The starting design is a 117-residue nanobody that sits against an acyl carrier protein from Actinomycetes, holding it mainly with its CDR3 loop and the neighbouring framework surface.

Target sequence: MPNTTSSNLDQVRNWLLARTTERDSIDPDEDLITARLVDSLSFVEFVLTIEEASGVEIDREAIDLDDFRTLKAIERKFF

Starting design: QLQLVESGGGLVQAGGSMRLSCAASGFISDFVVGWHRQAPGKQRELVAKIEGDETGYDDSVKGRFTISRDNTKNTVYLQMNSLKVEDTAVYYCAAVRPRGNSLSVYWGQGTQVTVSS

Residues are numbered sequentially along each chain, without an antibody numbering scheme. CDR3 runs alongside target residues R60 to L65, pairing backbone to backbone, and reaches target D66 and R69. The binder's framework residues H36, R44, L46 and W107 cover a largely helical patch formed by target L41, V44, E45 and L48, while CDR1 and CDR2 each touch target L41. All the structures here, and every gain or loss in binding, are computed predictions that no experiment has checked.

Trial 1 makes the edit V105I in CDR3, where valine rests on target I63 and shares a backbone hydrogen bond with R60. The variant ranks higher and becomes the running best. Isoleucine keeps those contacts and also reaches target F43 and V44, so its extra carbon probably fills a hydrophobic space that valine leaves open.

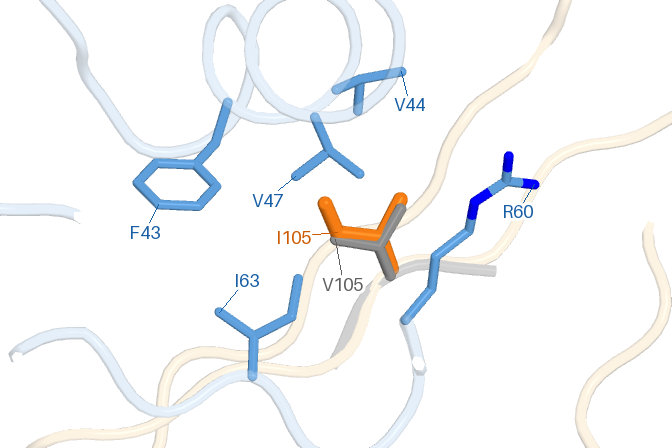
V105I near target F43, V44, V47, R60 and I63, with the old side chain in gray, the new one in orange and target residues in blue. Dashes in these pictures mark polar contacts in a single prediction; the description keeps to bonds found in a majority of the models.

Trial 2 tries I105E, replacing the isoleucine that lies against target F43, V44 and I63. Predicted binding is far weaker, and isoleucine stays. The variant cannot be placed reliably on the target, but a likely cause is the cost of burying a negative charge among nonpolar side chains.

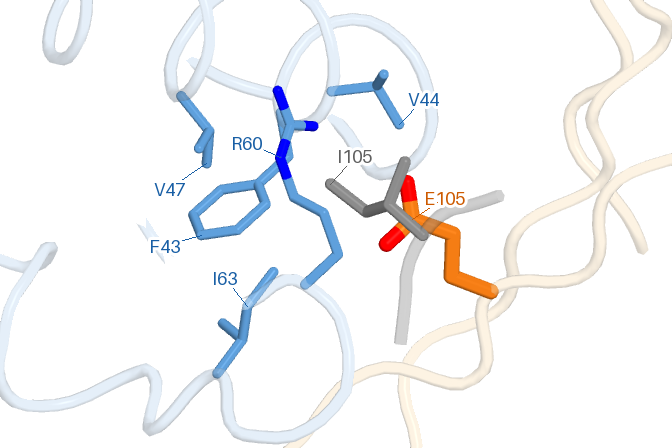
I105E, shown with target F43, V44, V47, R60 and I63.

Trial 3 pairs G100H with L103V in CDR3. The glycine only grazes target L65, while the leucine nestles against F43, I63 and L65 and bonds to the I63 backbone. The pair ranks lower and is dropped. Histidine finds no stable contact, and valine keeps all of leucine's partners. The shorter side chain may fit them less snugly, though losing glycine's flexibility could also matter.

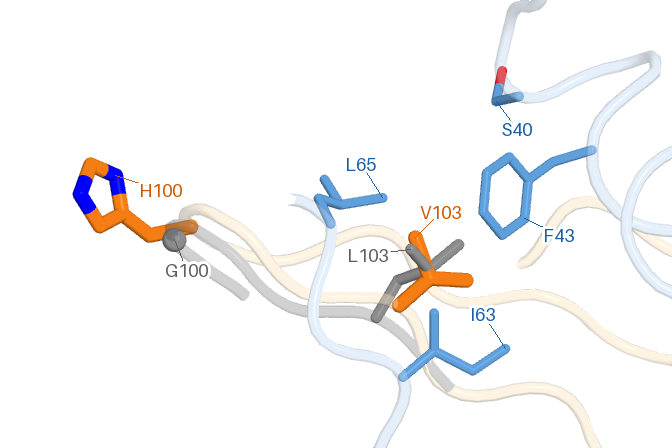
G100H and L103V beside target S40, F43, I63 and L65.

Trial 4 moves to CDR1 with V32P and V33I. Binder V32 leans on target L41, which V33 only brushes. The ranking hardly moves, so neither edit is kept. Proline touches target S40 as well as L41, and isoleucine stays marginal, suggesting that this edge of the interface is tolerant.

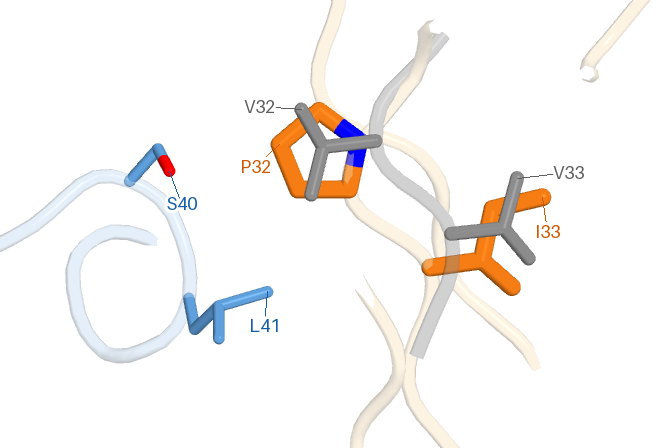
V32P and V33I next to target S40 and L41.

Trial 5 combines A94V and N101Y. The alanine touches target V44, and the asparagine hydrogen-bonds to target D64, D66 and R69 while its backbone pairs with L65. This design is predicted to bind more weakly and is set aside. Valine still meets target V44, but tyrosine retains only the backbone bond. Elsewhere, binder V32, H36 and I105 lose their respective interactions with target L41, E45 and F43. The missing asparagine bonds are a plausible cause, although the two edits are not separated.

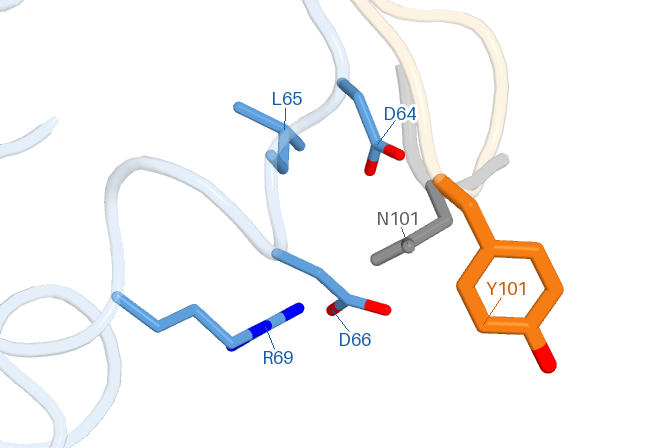
N101Y among target D64, L65, D66 and R69.

In trial 6, V96F changes a CDR3 valine that lightly touches target S40, L41 and V44. It ranks lower, leaving valine in place. The ring lies against target S40, F43 and V44, and binder E51 gains a hydrogen bond to S40. However, binder V32 loses its packing on target L41, and binder H36 its hydrogen bond to target E45. The bulky ring may make room for itself by shifting the surrounding interface.

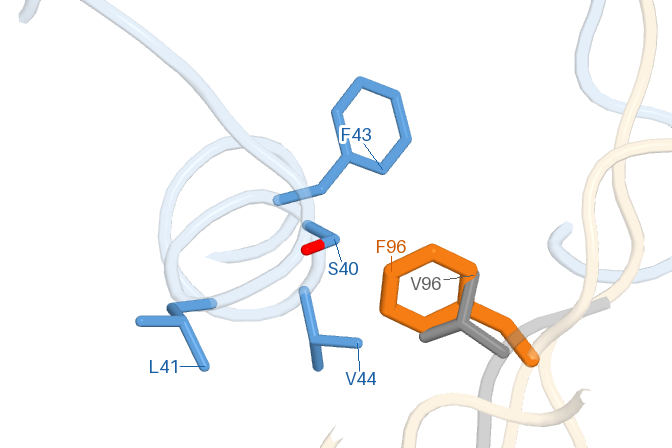
V96F with target S40, L41, F43 and V44.

Trial 7 makes K49R in CDR2 and A94S in CDR3, at residues touching target L41 and V44 respectively. Predicted binding is about the same, and the running best stands. Each new side chain keeps its predecessor's partner, consistent with two conservative swaps.

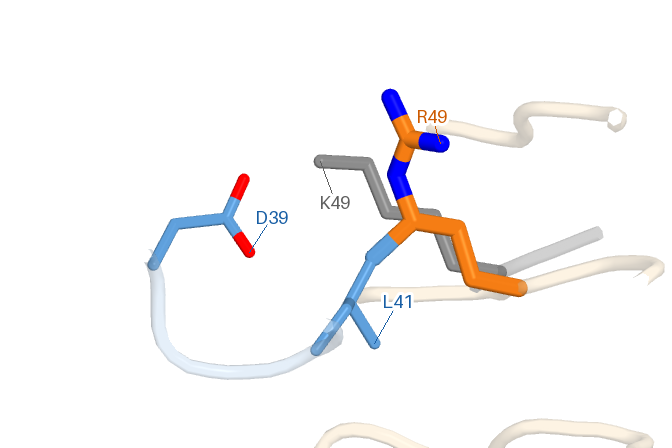
K49R near target D39 and L41.

Trial 8 brings together V32T, at the valine on target L41, and N101D, at the asparagine bonded to target D64, D66 and R69. The result ranks lower and is not carried forward. Threonine adds a hydrogen bond to target S40, while aspartate keeps only the backbone bond to target L65. Aspartate has nearly the shape of asparagine, but its side chain cannot donate hydrogen bonds, and the target's aspartates probably repel its charge.

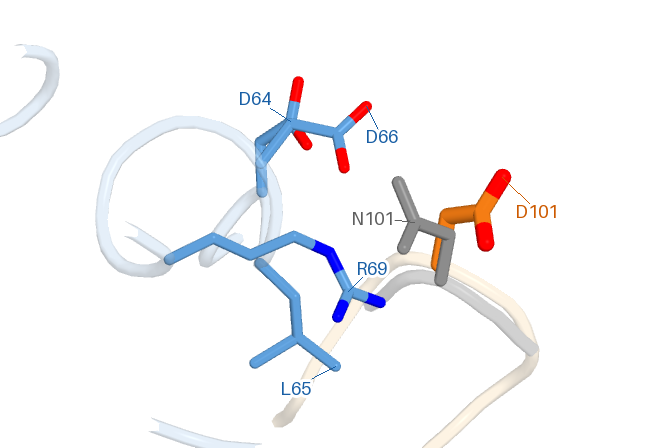
N101D facing target D64, L65, D66 and R69.

Trial 9 tests K49W and S102I. The lysine lies on target L41, and the CDR3 serine makes only faint contact with target I63 and L65. The variant is predicted to bind more tightly, and both edits join the running best. Tryptophan stays on target L41, while isoleucine settles along A62, I63 and D64. Either could help by burying more nonpolar surface, so the credit belongs to the pair.

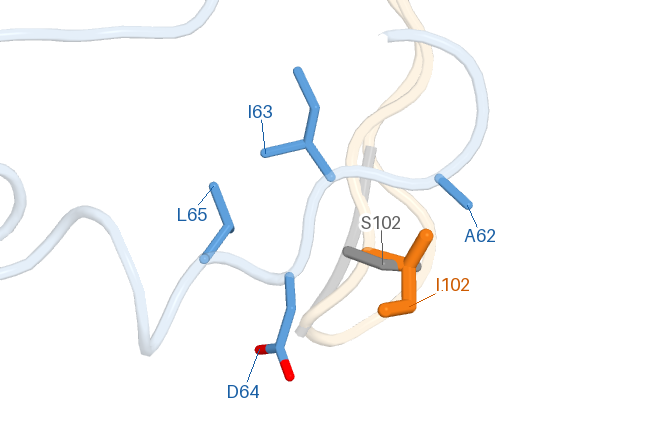
S102I alongside target A62, I63, D64 and L65.

Trial 10 introduces F31Y in CDR1 and P98T in CDR3. The phenylalanine has no lasting contact with the target, and the proline just skims target S40. This combination ranks higher and takes over as the running best. Tyrosine also lacks a stable contact, and threonine merely brushes target L65, so the contacts do not explain the gain.

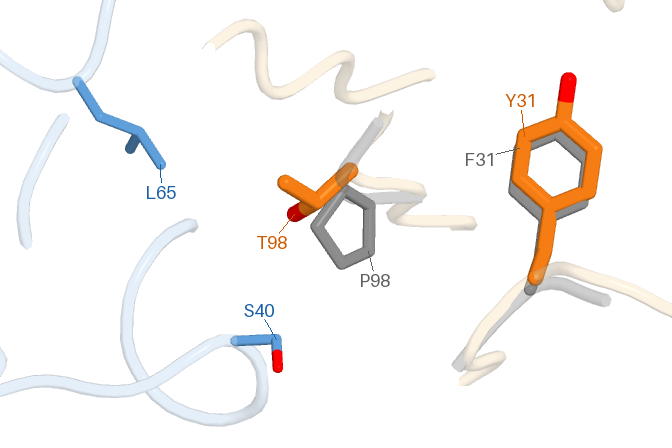
F31Y and P98T, shown with target S40 and L65.

Trial 11 applies W49I and N101K, replacing the tryptophan on target L41 and the asparagine that links target D64, D66 and R69. Predicted binding weakens, and both edits are discarded. Isoleucine still touches target L41. Lysine keeps the backbone bond and forms salt bridges with target D64 and D66, but the link to R69 disappears, as does binder I102's contact with target I63. Matching charge may be a poor substitute for asparagine's compact hydrogen-bonding geometry, though W49I could contribute too.

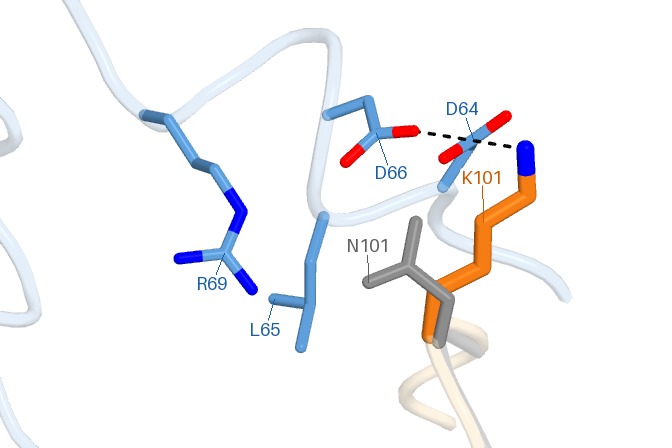
N101K with target D64, L65, D66 and R69.

Trial 12 couples W49K with L103P. The tryptophan contacts target L41, and the leucine sits against target F43, I63 and L65 with a backbone bond to I63. The design ranks far lower and is rejected. No dependable bound arrangement emerges, so there are no new contacts to read. Proline is the likelier culprit, since earlier designs accommodate lysine at binder position 49. It lacks the backbone NH that helps strands pair, and it may kink the loop.

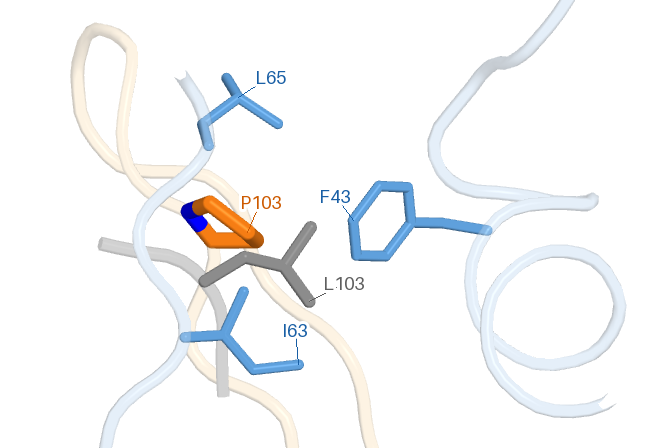
L103P beside target F43, I63 and L65.

Trial 13 makes W49S, again at the contact with target L41, and I102L, at the isoleucine spanning target A62, I63 and D64. It ranks about level with the running best, which is retained. Serine still touches target L41, and leucine contacts only A62. Unless the edits offset each other, neither the large ring nor isoleucine's exact shape seems essential.

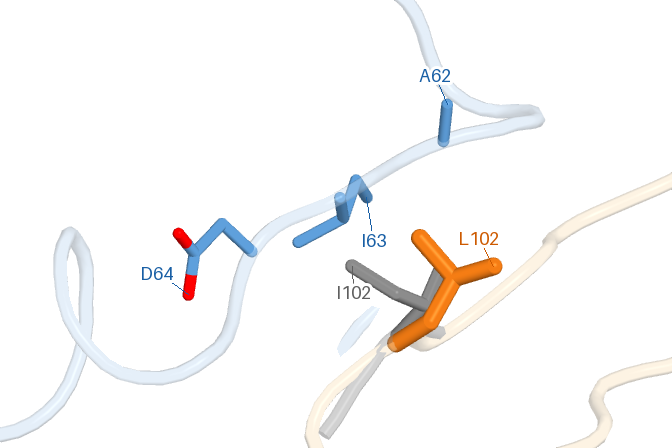
I102L near target A62, I63 and D64.

Trial 14 tests V32T alone, at a valine that now only grazes target L41. Predicted binding is essentially unchanged, and valine remains. Threonine lightly touches target S40 and L41, and binder H36 loses its hydrogen bond to target E45 at no evident cost. This points to N101D as the likelier problem in trial 8, although the surrounding design has since changed.

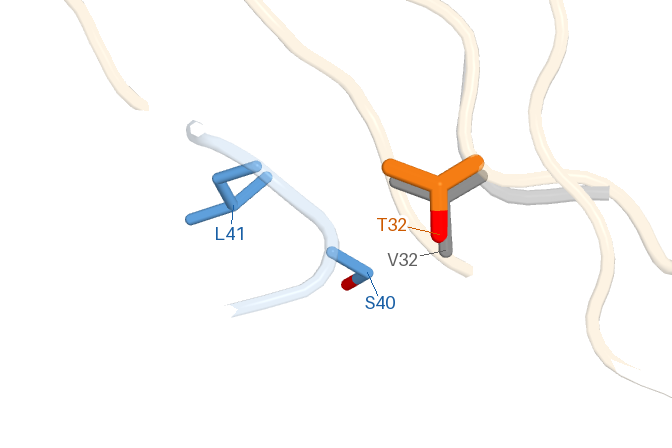
V32T next to target S40 and L41.

Trial 15 pairs V32L with V96H. Both valines make glancing contacts, the first with target L41 and the second with target S40 and V44. The ranking holds roughly steady, and the edits are not adopted. Leucine reaches target S40, while histidine lies against S40 and V44 and hydrogen-bonds to the S40 backbone. These contacts may only repay the cost of displacing water from polar groups.

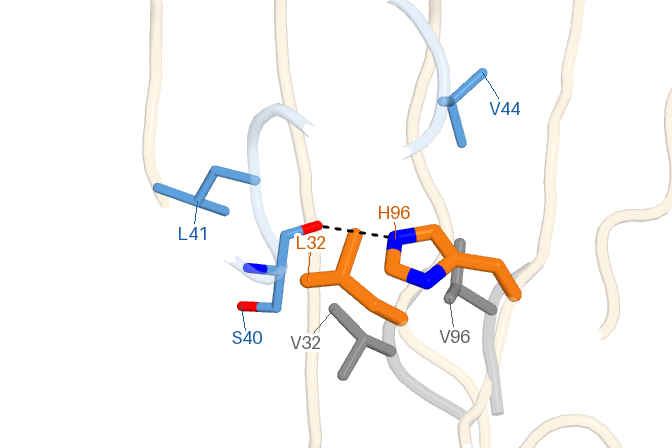
V32L and V96H with target S40, L41 and V44.

Trial 16 tries V96I on the same valine at the fringe of target S40 and V44. There is no clear change in predicted binding, so the running best carries on. Isoleucine makes fuller contact with both residues, which suggests that extra packing here is worth little.

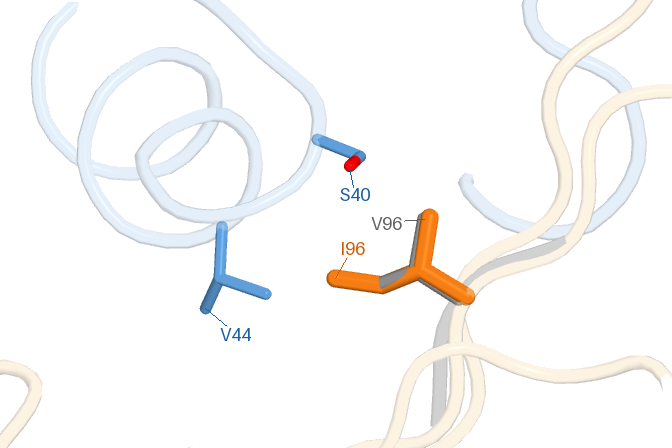
V96I beside target S40 and V44.

Trial 17 makes I105Y, where isoleucine now touches target F43, V44, V47 and I63. The variant ranks far lower, and isoleucine is kept. Tyrosine preserves the backbone bond and contacts target V44, V47, R60 and I63, but loses F43. Its long ring and polar tip probably fit poorly in a space suited to a branched aliphatic side chain.

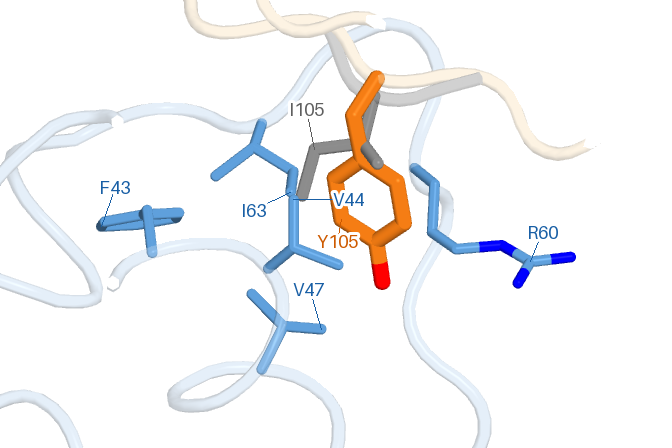
I105Y among target F43, V44, V47, R60 and I63.

Trial 18 combines T98E and S104H. The threonine skims target L65, and the serine rests on target E61 and hydrogen-bonds to its backbone. The pair is predicted to bind more weakly and is left out. Glutamate makes fuller contact with target L65, and histidine keeps serine's interactions, so no lost contact explains the result. Placing a negative charge against a leucine on an already acidic surface is one possible cause, and histidine's bulk is another.

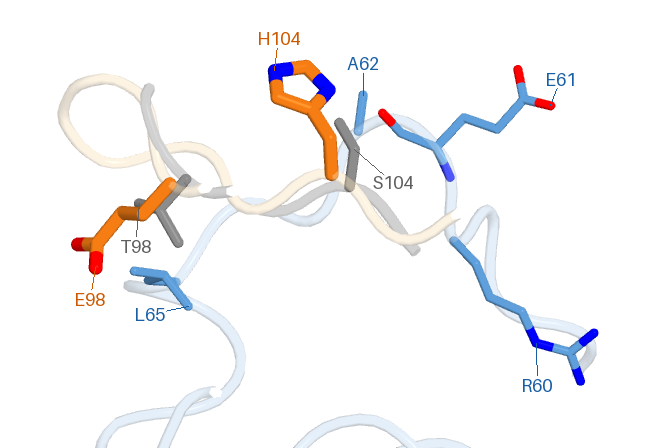
T98E and S104H with target R60, E61, A62 and L65.

The best design overall is the one from trial 10, carrying F31Y, K49W, P98T, S102I and V105I. It ranks far higher than the starting design, and its interface is predicted with moderate confidence.

Final design: QLQLVESGGGLVQAGGSMRLSCAASGFISDYVVGWHRQAPGKQRELVAWIEGDETGYDDSVKGRFTISRDNTKNTVYLQMNSLKVEDTAVYYCAAVRTRGNILSIYWGQGTQVTVSS

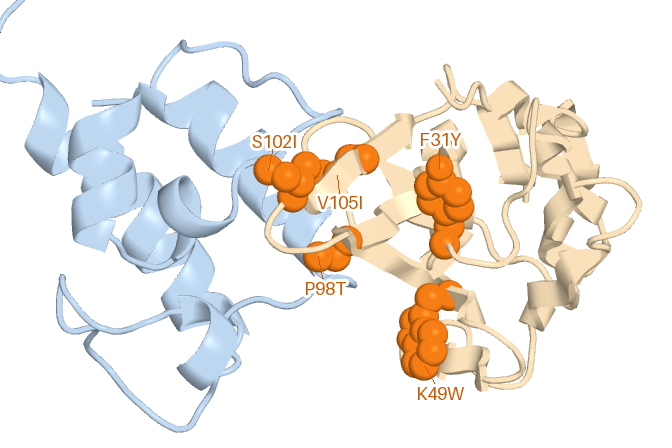
The final complex, with the target in pale blue, the binder in pale orange and side chains that differ from the start as orange spheres.

Against this target, the predictions favor a CDR3 that pairs its backbone with target R60, I63 and L65 and presents closely fitting side chains along the way. Binder position 105 does best with isoleucine, set among target F43, V44, V47 and I63. Leucine appears preferred at binder position 103, against target F43, I63 and L65. At binder position 101 the preference is for asparagine, whose amide can both donate and accept hydrogen bonds among target D64, D66 and R69. Those two preferences rest on paired edits.

Around this core, binder S104 and Y106 contact target E61, and the framework's H36, R44, L46 and W107 cover the patch from target L41 to L48. The binder pairs W49 with I102 and Y31 with T98 are each favored, though no single member is shown to be necessary. Binder positions 32 and 96 accept several side chains without a predicted gain, even when contacts increase.

The predictions argue most strongly against glutamate or tyrosine at binder position 105 and, probably, proline at 103. They also discourage phenylalanine at 96, the combination of T98E and S104H, and trading the asparagine at 101 for a charged or aromatic side chain.